The starting design was a 66-residue minibinder that lay against an N-acetyltransferase from Gemmatimonas, engaging it through a helix, the preceding loop and parts of three strands. All structures and changes in binding described here were computed, and none was measured.

Target sequence: MSDSASSVIRMATVSDAPAWSDFARRVFLDTFGPNNDPDDLAEYMRDAFTHEQQRGELEDPQNRCMLAECEGVLAGYTLLRAGAYGASDESTDERLLQATRPLEIQRFYVDHAFHGRGIAQQMMAEALAHAVSLHSDVVWLGVWEHNPRAIRFYEKYGFFKAGAHRFRLGRDVQRDYVMMRPL

Starting binder sequence: MTLSVRIFPLRDEDGDDYVLIRLTLKNDDTGDEKTEDVRIPGLFVHNNGDLAFFVSVAVKLFLKKQ

Modelled complex:
């Protein structure tokens, strides 16, 4: 019995834009459906989450999207950005400031329905292997300070807090930790 | 009119994290308030960029209903 045959990590191509669009639409509808008129939501989605928008992200040469597929279904993905430098509003680890070939993990997602299958671990391993192939000196990410599950996961894989970045949403001030893993 | 946005990291009864975005629109002349809560599974809010995206959508849809 081979569960590995049902789980694949691969690089996305522009042909994956429909699956990305469908995922974005599902998240949008699940999030905003309870409070909004379906016609207003449909109107919004006509001009957002288009195949053209998602295709543009996949065509960007700085972007490297890895997909996790399980039994033919998109189970997760990670978006990596080569050459993206971390910003920090606070004291910052010198290795991040001096990085010459940084790689950002900009997005990292595993669908809740597919938890417990090692998919997050497999995606992280492939992302770090990709960083090695690019000769990156640092892998870094921003993570919301109130996302302890993600922070613990990244710590397990050798990331540590290297700085922080604040941003304002109205009167609310929010903070990302900037986490890094030297290679 | 005054729009305020509050953001709360919370945990549901199954132990899963979620984010509550609370939008309030106050009529400064009458004191009337309209409030809407939007729930986002925590797994969709990795960083500030995700949060800013969901807040911007939440605000746009909330104001459209007014």

In the binder's loop, His46 hydrogen-bonded to target Trp144 and Tyr154. Along the helix, Leu51 rested against target Trp144, Phe167 and Leu169, while Phe54, Val57 and Leu61 gathered around target Phe32. Near the helix end, Lys64 formed salt bridges with target Asp40 and Glu43. Each trial modified the working design, meaning the best sequence up to that point.

Trial 1 introduced F54E in the helix, and computed binding went down. Phe54 had lain against target Thr31 and Phe32, whereas the glutamate variant could not be placed reliably. A charged carboxylate was probably a poor substitute for an aromatic ring on this largely nonpolar patch.

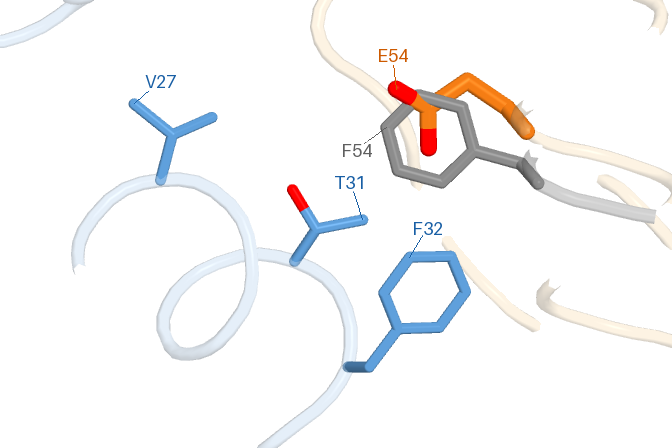
F54E is shown near target Val27, Thr31 and Phe32, with the old side chain gray, the new one orange and target residues blue. Each close-up shows one of several predicted models, with close polar atoms joined by dashes; the text counts only contacts that most of the models share.

In trial 2, the loop mutation V45I left predicted affinity about the same. Like valine, isoleucine contacted target Trp144 and hydrogen-bonded through its backbone to target Asn147. The extra methylene found no new partner, and Val45 was retained.

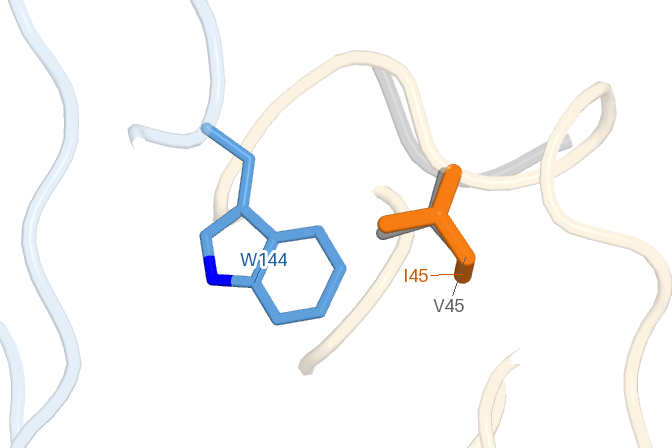
V45I is shown beside target Trp144.

Trial 3 combined D17E in the second strand with H46S in the loop, giving a poorer predicted binder. Asp17 had only grazed target Arg149, but His46 had paired backbone to backbone with target Trp144 and both touched and hydrogen-bonded to target Tyr154. The variant had no dependable pose. Serine may have been too short to replace the imidazole ring, although the mutations were not tested separately.

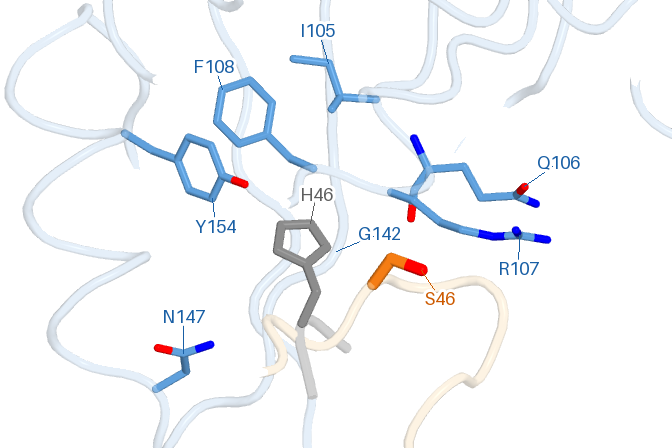
H46S is shown laid onto the earlier design's pose, near target Phe108, Gly142, Asn147 and Tyr154.

Trial 4 paired N47Y in the loop with V57A in the helix, and computed binding was essentially unchanged. Tyr47 lost the hydrogen bond from Asn47 to the backbone of target Gln106 and found no stable replacement, while Ala57 still reached target Phe28, Phe32 and Tyr44. The binder shifted, bringing Leu61 against target Phe28 but losing backbone hydrogen bonds to target Asp172 and Asn147. Gains and losses may have cancelled, and the pair was not kept.

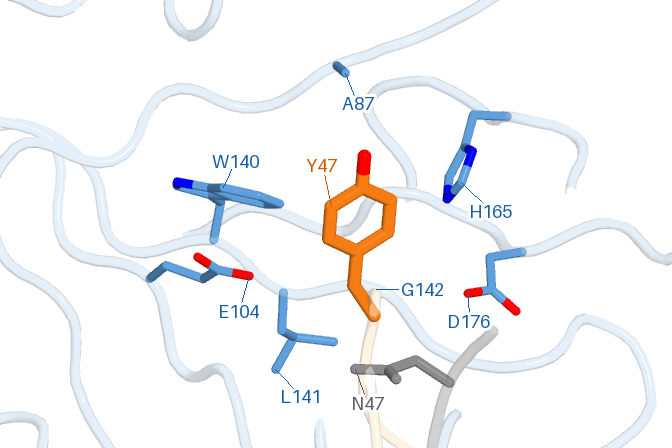
N47Y is shown with target Trp140, Gly142, His165 and Asp176.

The strand mutations I7N and D16N, in trial 5, were expected to make little difference to affinity. Ile7 had contacted target Trp144 and Gln174 and made a backbone hydrogen bond to target Asp172, whereas Asn7 only hydrogen-bonded to Asp172. Asn16 settled against target His112, which aspartate had merely brushed. Binder Asn47 and Leu51 also lost contacts without an evident net cost, and the working design stayed as it was.

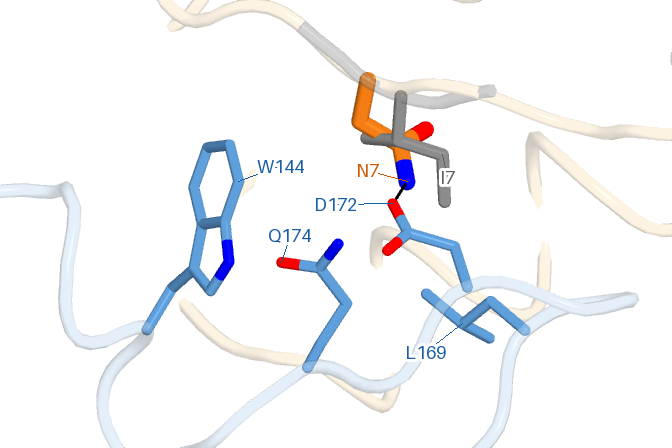
I7N is shown with target Trp144, Leu169, Asp172 and Gln174.

With V57L in the helix, computed binding fell in trial 6. Valine had fitted against target Phe28, Phe32 and Tyr44, but no trustworthy arrangement emerged with leucine. Since alanine had preserved these contacts in trial 4, the aromatic cluster probably offered too little room for a longer side chain.

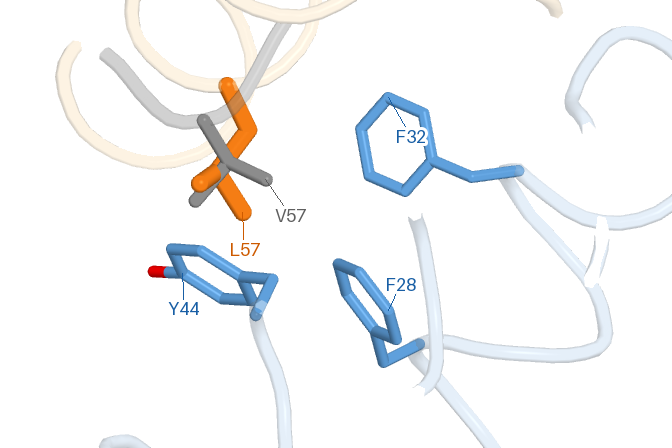
V57L is shown among target Phe28, Phe32 and Tyr44.

Trial 7 made the loop mutations L43A and V45I, which yielded a comparable predicted binder and were not carried forward. Leu43 had leaned on target Tyr109 and His112, while alanine only skimmed target Tyr109, Val110 and His115. Ile45 kept the contacts of valine. Because V45I alone had been neutral, the bulk of Leu43 appeared dispensable.

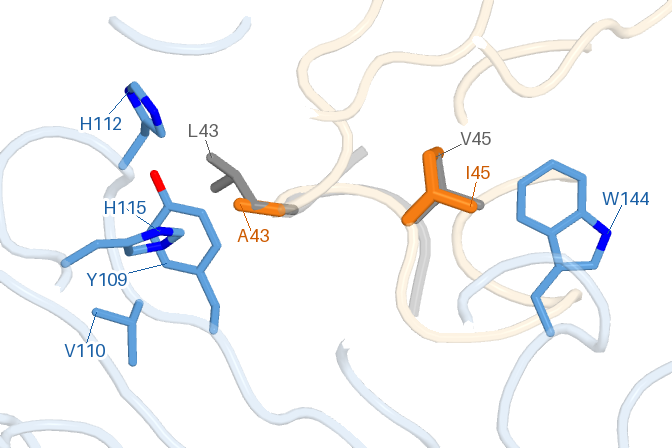
L43A and V45I are shown with target Tyr109, Val110, His112, His115 and Trp144.

In trial 8, H46M in the loop and A58I in the helix sent computed binding sharply down. The variant's placement was uncertain. Methionine could not have reproduced the histidine's hydrogen bonding to target Tyr154, and isoleucine may have crowded target Phe32, which Ala58 had lightly touched. The result echoed trial 3, but again did not isolate the role of His46.

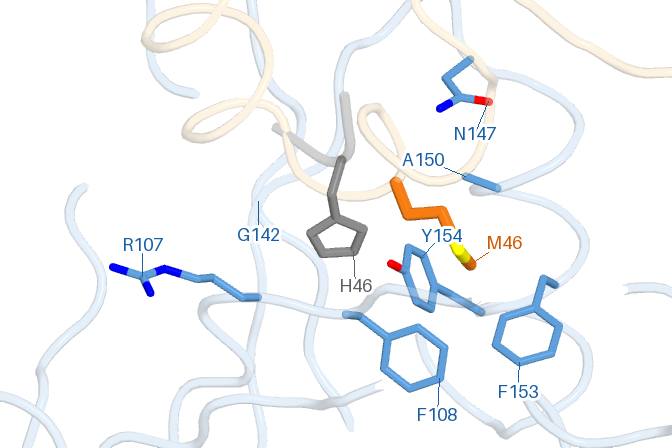
H46M is shown with target Phe108, Gly142, Phe153 and Tyr154.

Trial 9 introduced F44Y in the loop, and computed binding went up. Phe44 had contacted target Val27 and Tyr109. The tyrosine stayed against Val27 and added a hydrogen bond to target Asp30, while binder Asp50 took over from residues 43 and 44 at target Tyr109, touching it and hydrogen-bonding to it. The hydroxyl plausibly helped by reaching a polar partner while the ring kept its nonpolar one. F44Y entered the working design.

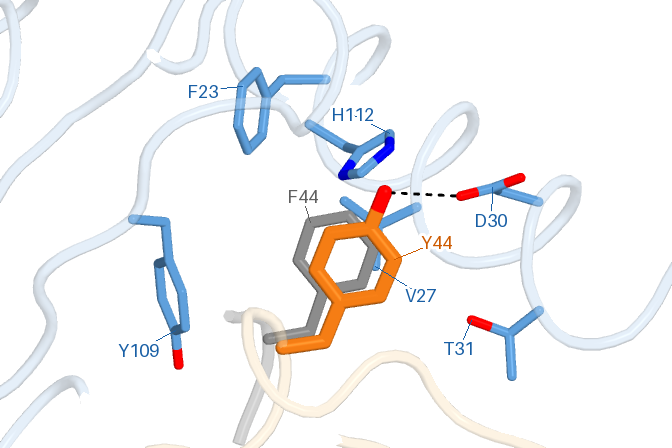
F44Y is shown with target Val27, Asp30, Thr31 and Tyr109.

The helix mutation A52P, in trial 10, produced a far poorer predicted binder. Proline met target Phe167 as alanine had, but contacts rearranged elsewhere, and binder Ile7 lost its backbone hydrogen bond to target Asp172. Proline lacks an amide hydrogen and restricts the backbone, so distortion of the helix was a likely cause.

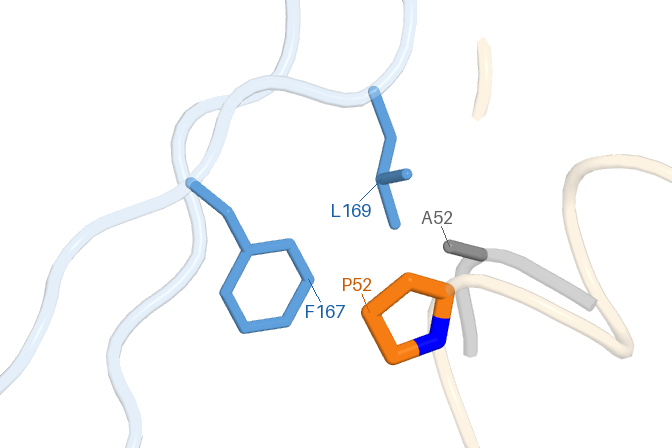
A52P is shown beside target Phe167 and Leu169.

Trial 11 combined the strand mutations S4A and D17R, which were expected to reduce affinity. Ala4 gave up a faint contact with target Arg171. Residue 17 stayed peripheral, brushing target Asn147 and Pro148 instead of Pro148 and Arg149. Placing a positive charge near Arg149 may have been unfavorable, but these marginal contacts did not clearly explain the decline.

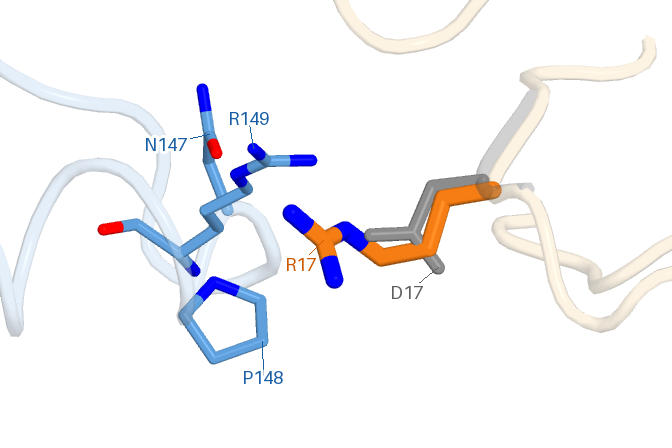
D17R is shown with target Asn147, Pro148 and Arg149.

In trial 12, D17Q in the second strand and E36T in the third lowered computed binding steeply. Gln17 made fuller contact with target Pro148 than aspartate had. Thr36 lost the glutamate's slight contact with target Asn35, and neighboring binder Asp37 lost its backbone hydrogen bond to the same residue. Both mutations removed negative charge, but the contacts alone did not account for so large an effect.

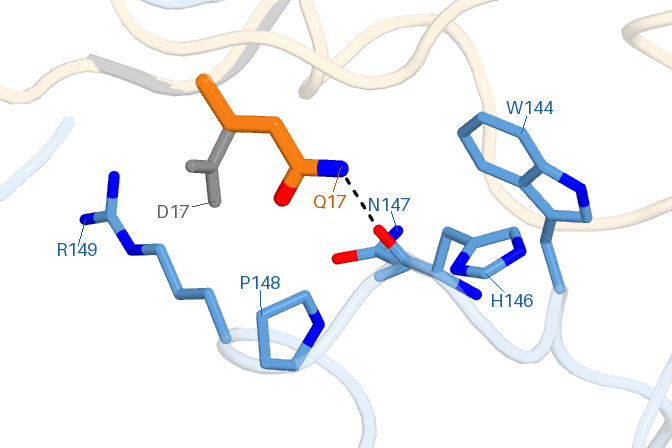
D17Q is shown with target His146, Asn147, Pro148 and Arg149.

K65N, at the end of the helix, made a poorer predicted binder in trial 13. Lysine had hydrogen-bonded to target Asn36 and the backbone of target Asn35, whereas asparagine scarcely reached target Asn36 and Asp40. The bond between binder Asp37 and target Asn35 also disappeared. The length of lysine was probably needed to span the gap to this target loop.

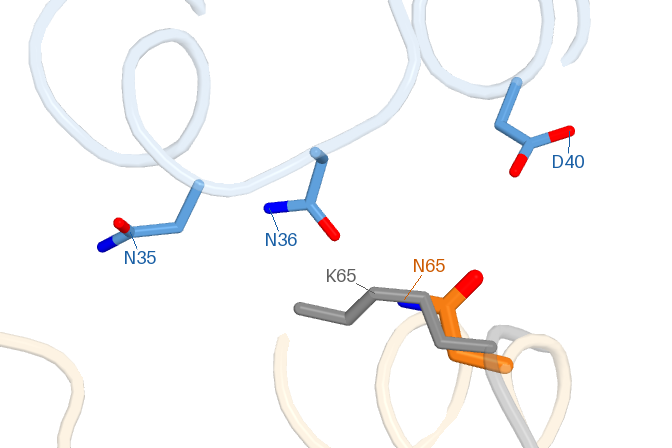
K65N is shown with target Asn35, Asn36 and Asp40.

Trial 14 joined the helix mutations N48K and V57A, which were expected to enhance affinity. Lys48 retained the contact with target Phe167 and the backbone hydrogen bond to target Asp176, but lost the asparagine's side-chain bond to Asp176. Ala57 remained against target Phe32 and Tyr44 while leaving Phe28, and binder Leu61 and Lys65 gained contacts with target Asp40 and Asn36, respectively. A smaller residue 57 may have let the helix settle, or lysine may have suited the nearby acid, though no salt bridge appeared. Neither mutation could be credited alone, and both joined the working design.

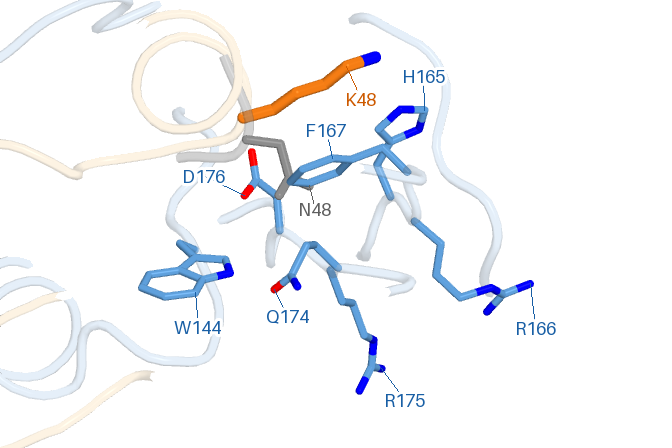
N48K is shown with target Trp144, His165, Phe167 and Asp176.

In trial 15, the loop mutation G42T gave a better predicted binder. Glycine had offered only a backbone hydrogen bond to target Asn147. Threonine preserved it and laid its side chain against target Trp144 and Asn147, apparently filling unused space with a small group suited to a partly aromatic, partly polar surface. G42T was carried forward.

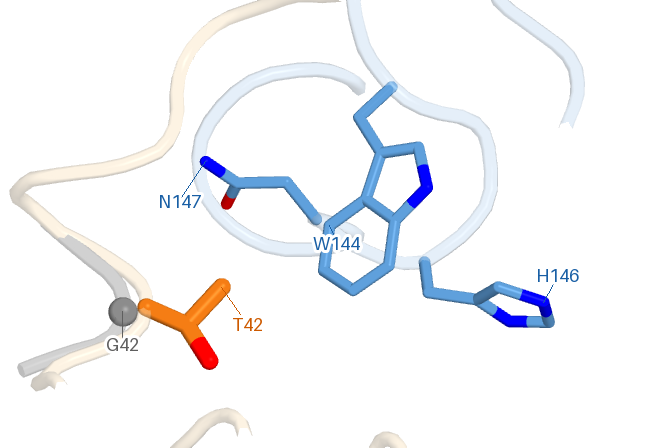
G42T is shown with target Trp144, His146 and Asn147.

Trial 16 placed G49R in the helix, and computed binding held about steady. Glycine had made no persistent contact, whereas arginine lay against target Arg107. Repulsion between the like charges may have offset the added contact, and the mutation was not adopted.

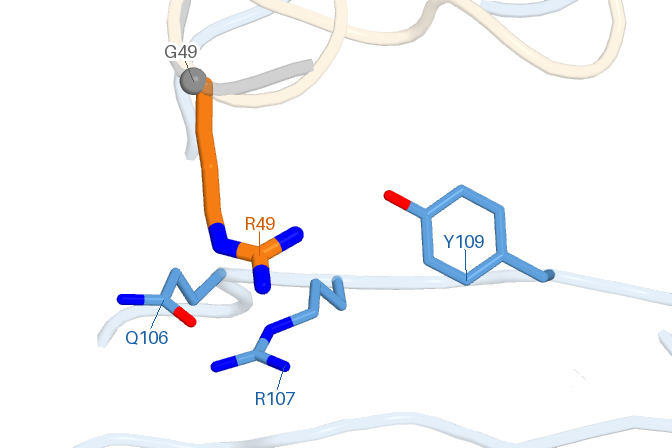
G49R is shown with target Gln106, Arg107 and Tyr109.

The helix mutation S56E, in trial 17, had no appreciable effect on predicted affinity. Glutamate, like serine, made only glancing contact with target Tyr44, consistent with a position at the edge of the interface. Binder His46 gained a contact with target Tyr109 to no evident benefit, and Ser56 was retained.

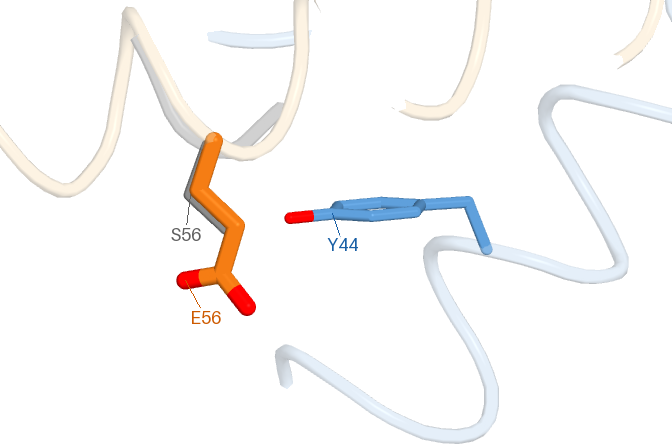
S56E is shown beside target Tyr44.

The best design overall carried G42T, F44Y, N48K and V57A. It was a far better predicted binder than the starting design, and its interface was modelled with confidence.

Final binder sequence: MTLSVRIFPLRDEDGDDYVLIRLTLKNDDTGDEKTEDVRIPTLYVHNKGDLAFFVSAAVKLFLKKQ

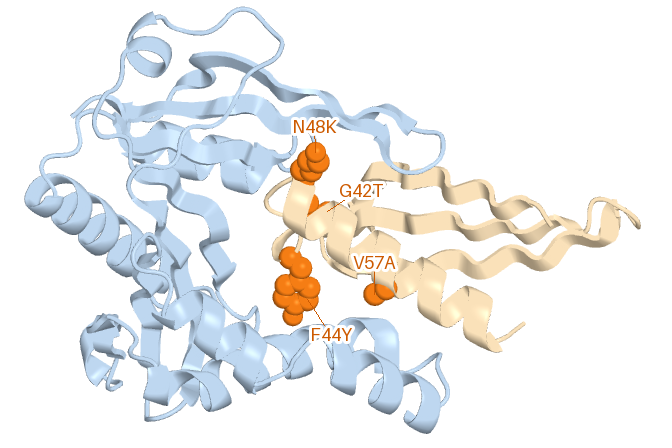
The final complex is shown with the target pale blue, the binder pale orange and the side chains that differ from the start as orange spheres.

The predictions favored a binder loop that combined close fit with hydrogen bonding: threonine at 42 against target Trp144 and Asn147, tyrosine at 44 spanning target Val27 and Asp30, and valine or isoleucine at 45. Histidine at 46, bonded to target Gly142, Trp144 and Tyr154, appeared worth preserving, although it was replaced only alongside other mutations.

On the helix, the modelled interface relied on nonpolar side chains, with Leu51 against target Trp144, Phe167 and Leu169, and Phe53, Phe54 and Leu61 over the patch around target Phe28 and Phe32. The predictions favored alanine at 57 together with lysine at 48, and a long hydrogen-bond donor at 65 for target Asn35 and Asn36. They disfavored an acid at 54, a longer side chain at 57, a shorter one at 65, proline at 52, and the paired strand mutations that replaced binder Asp17.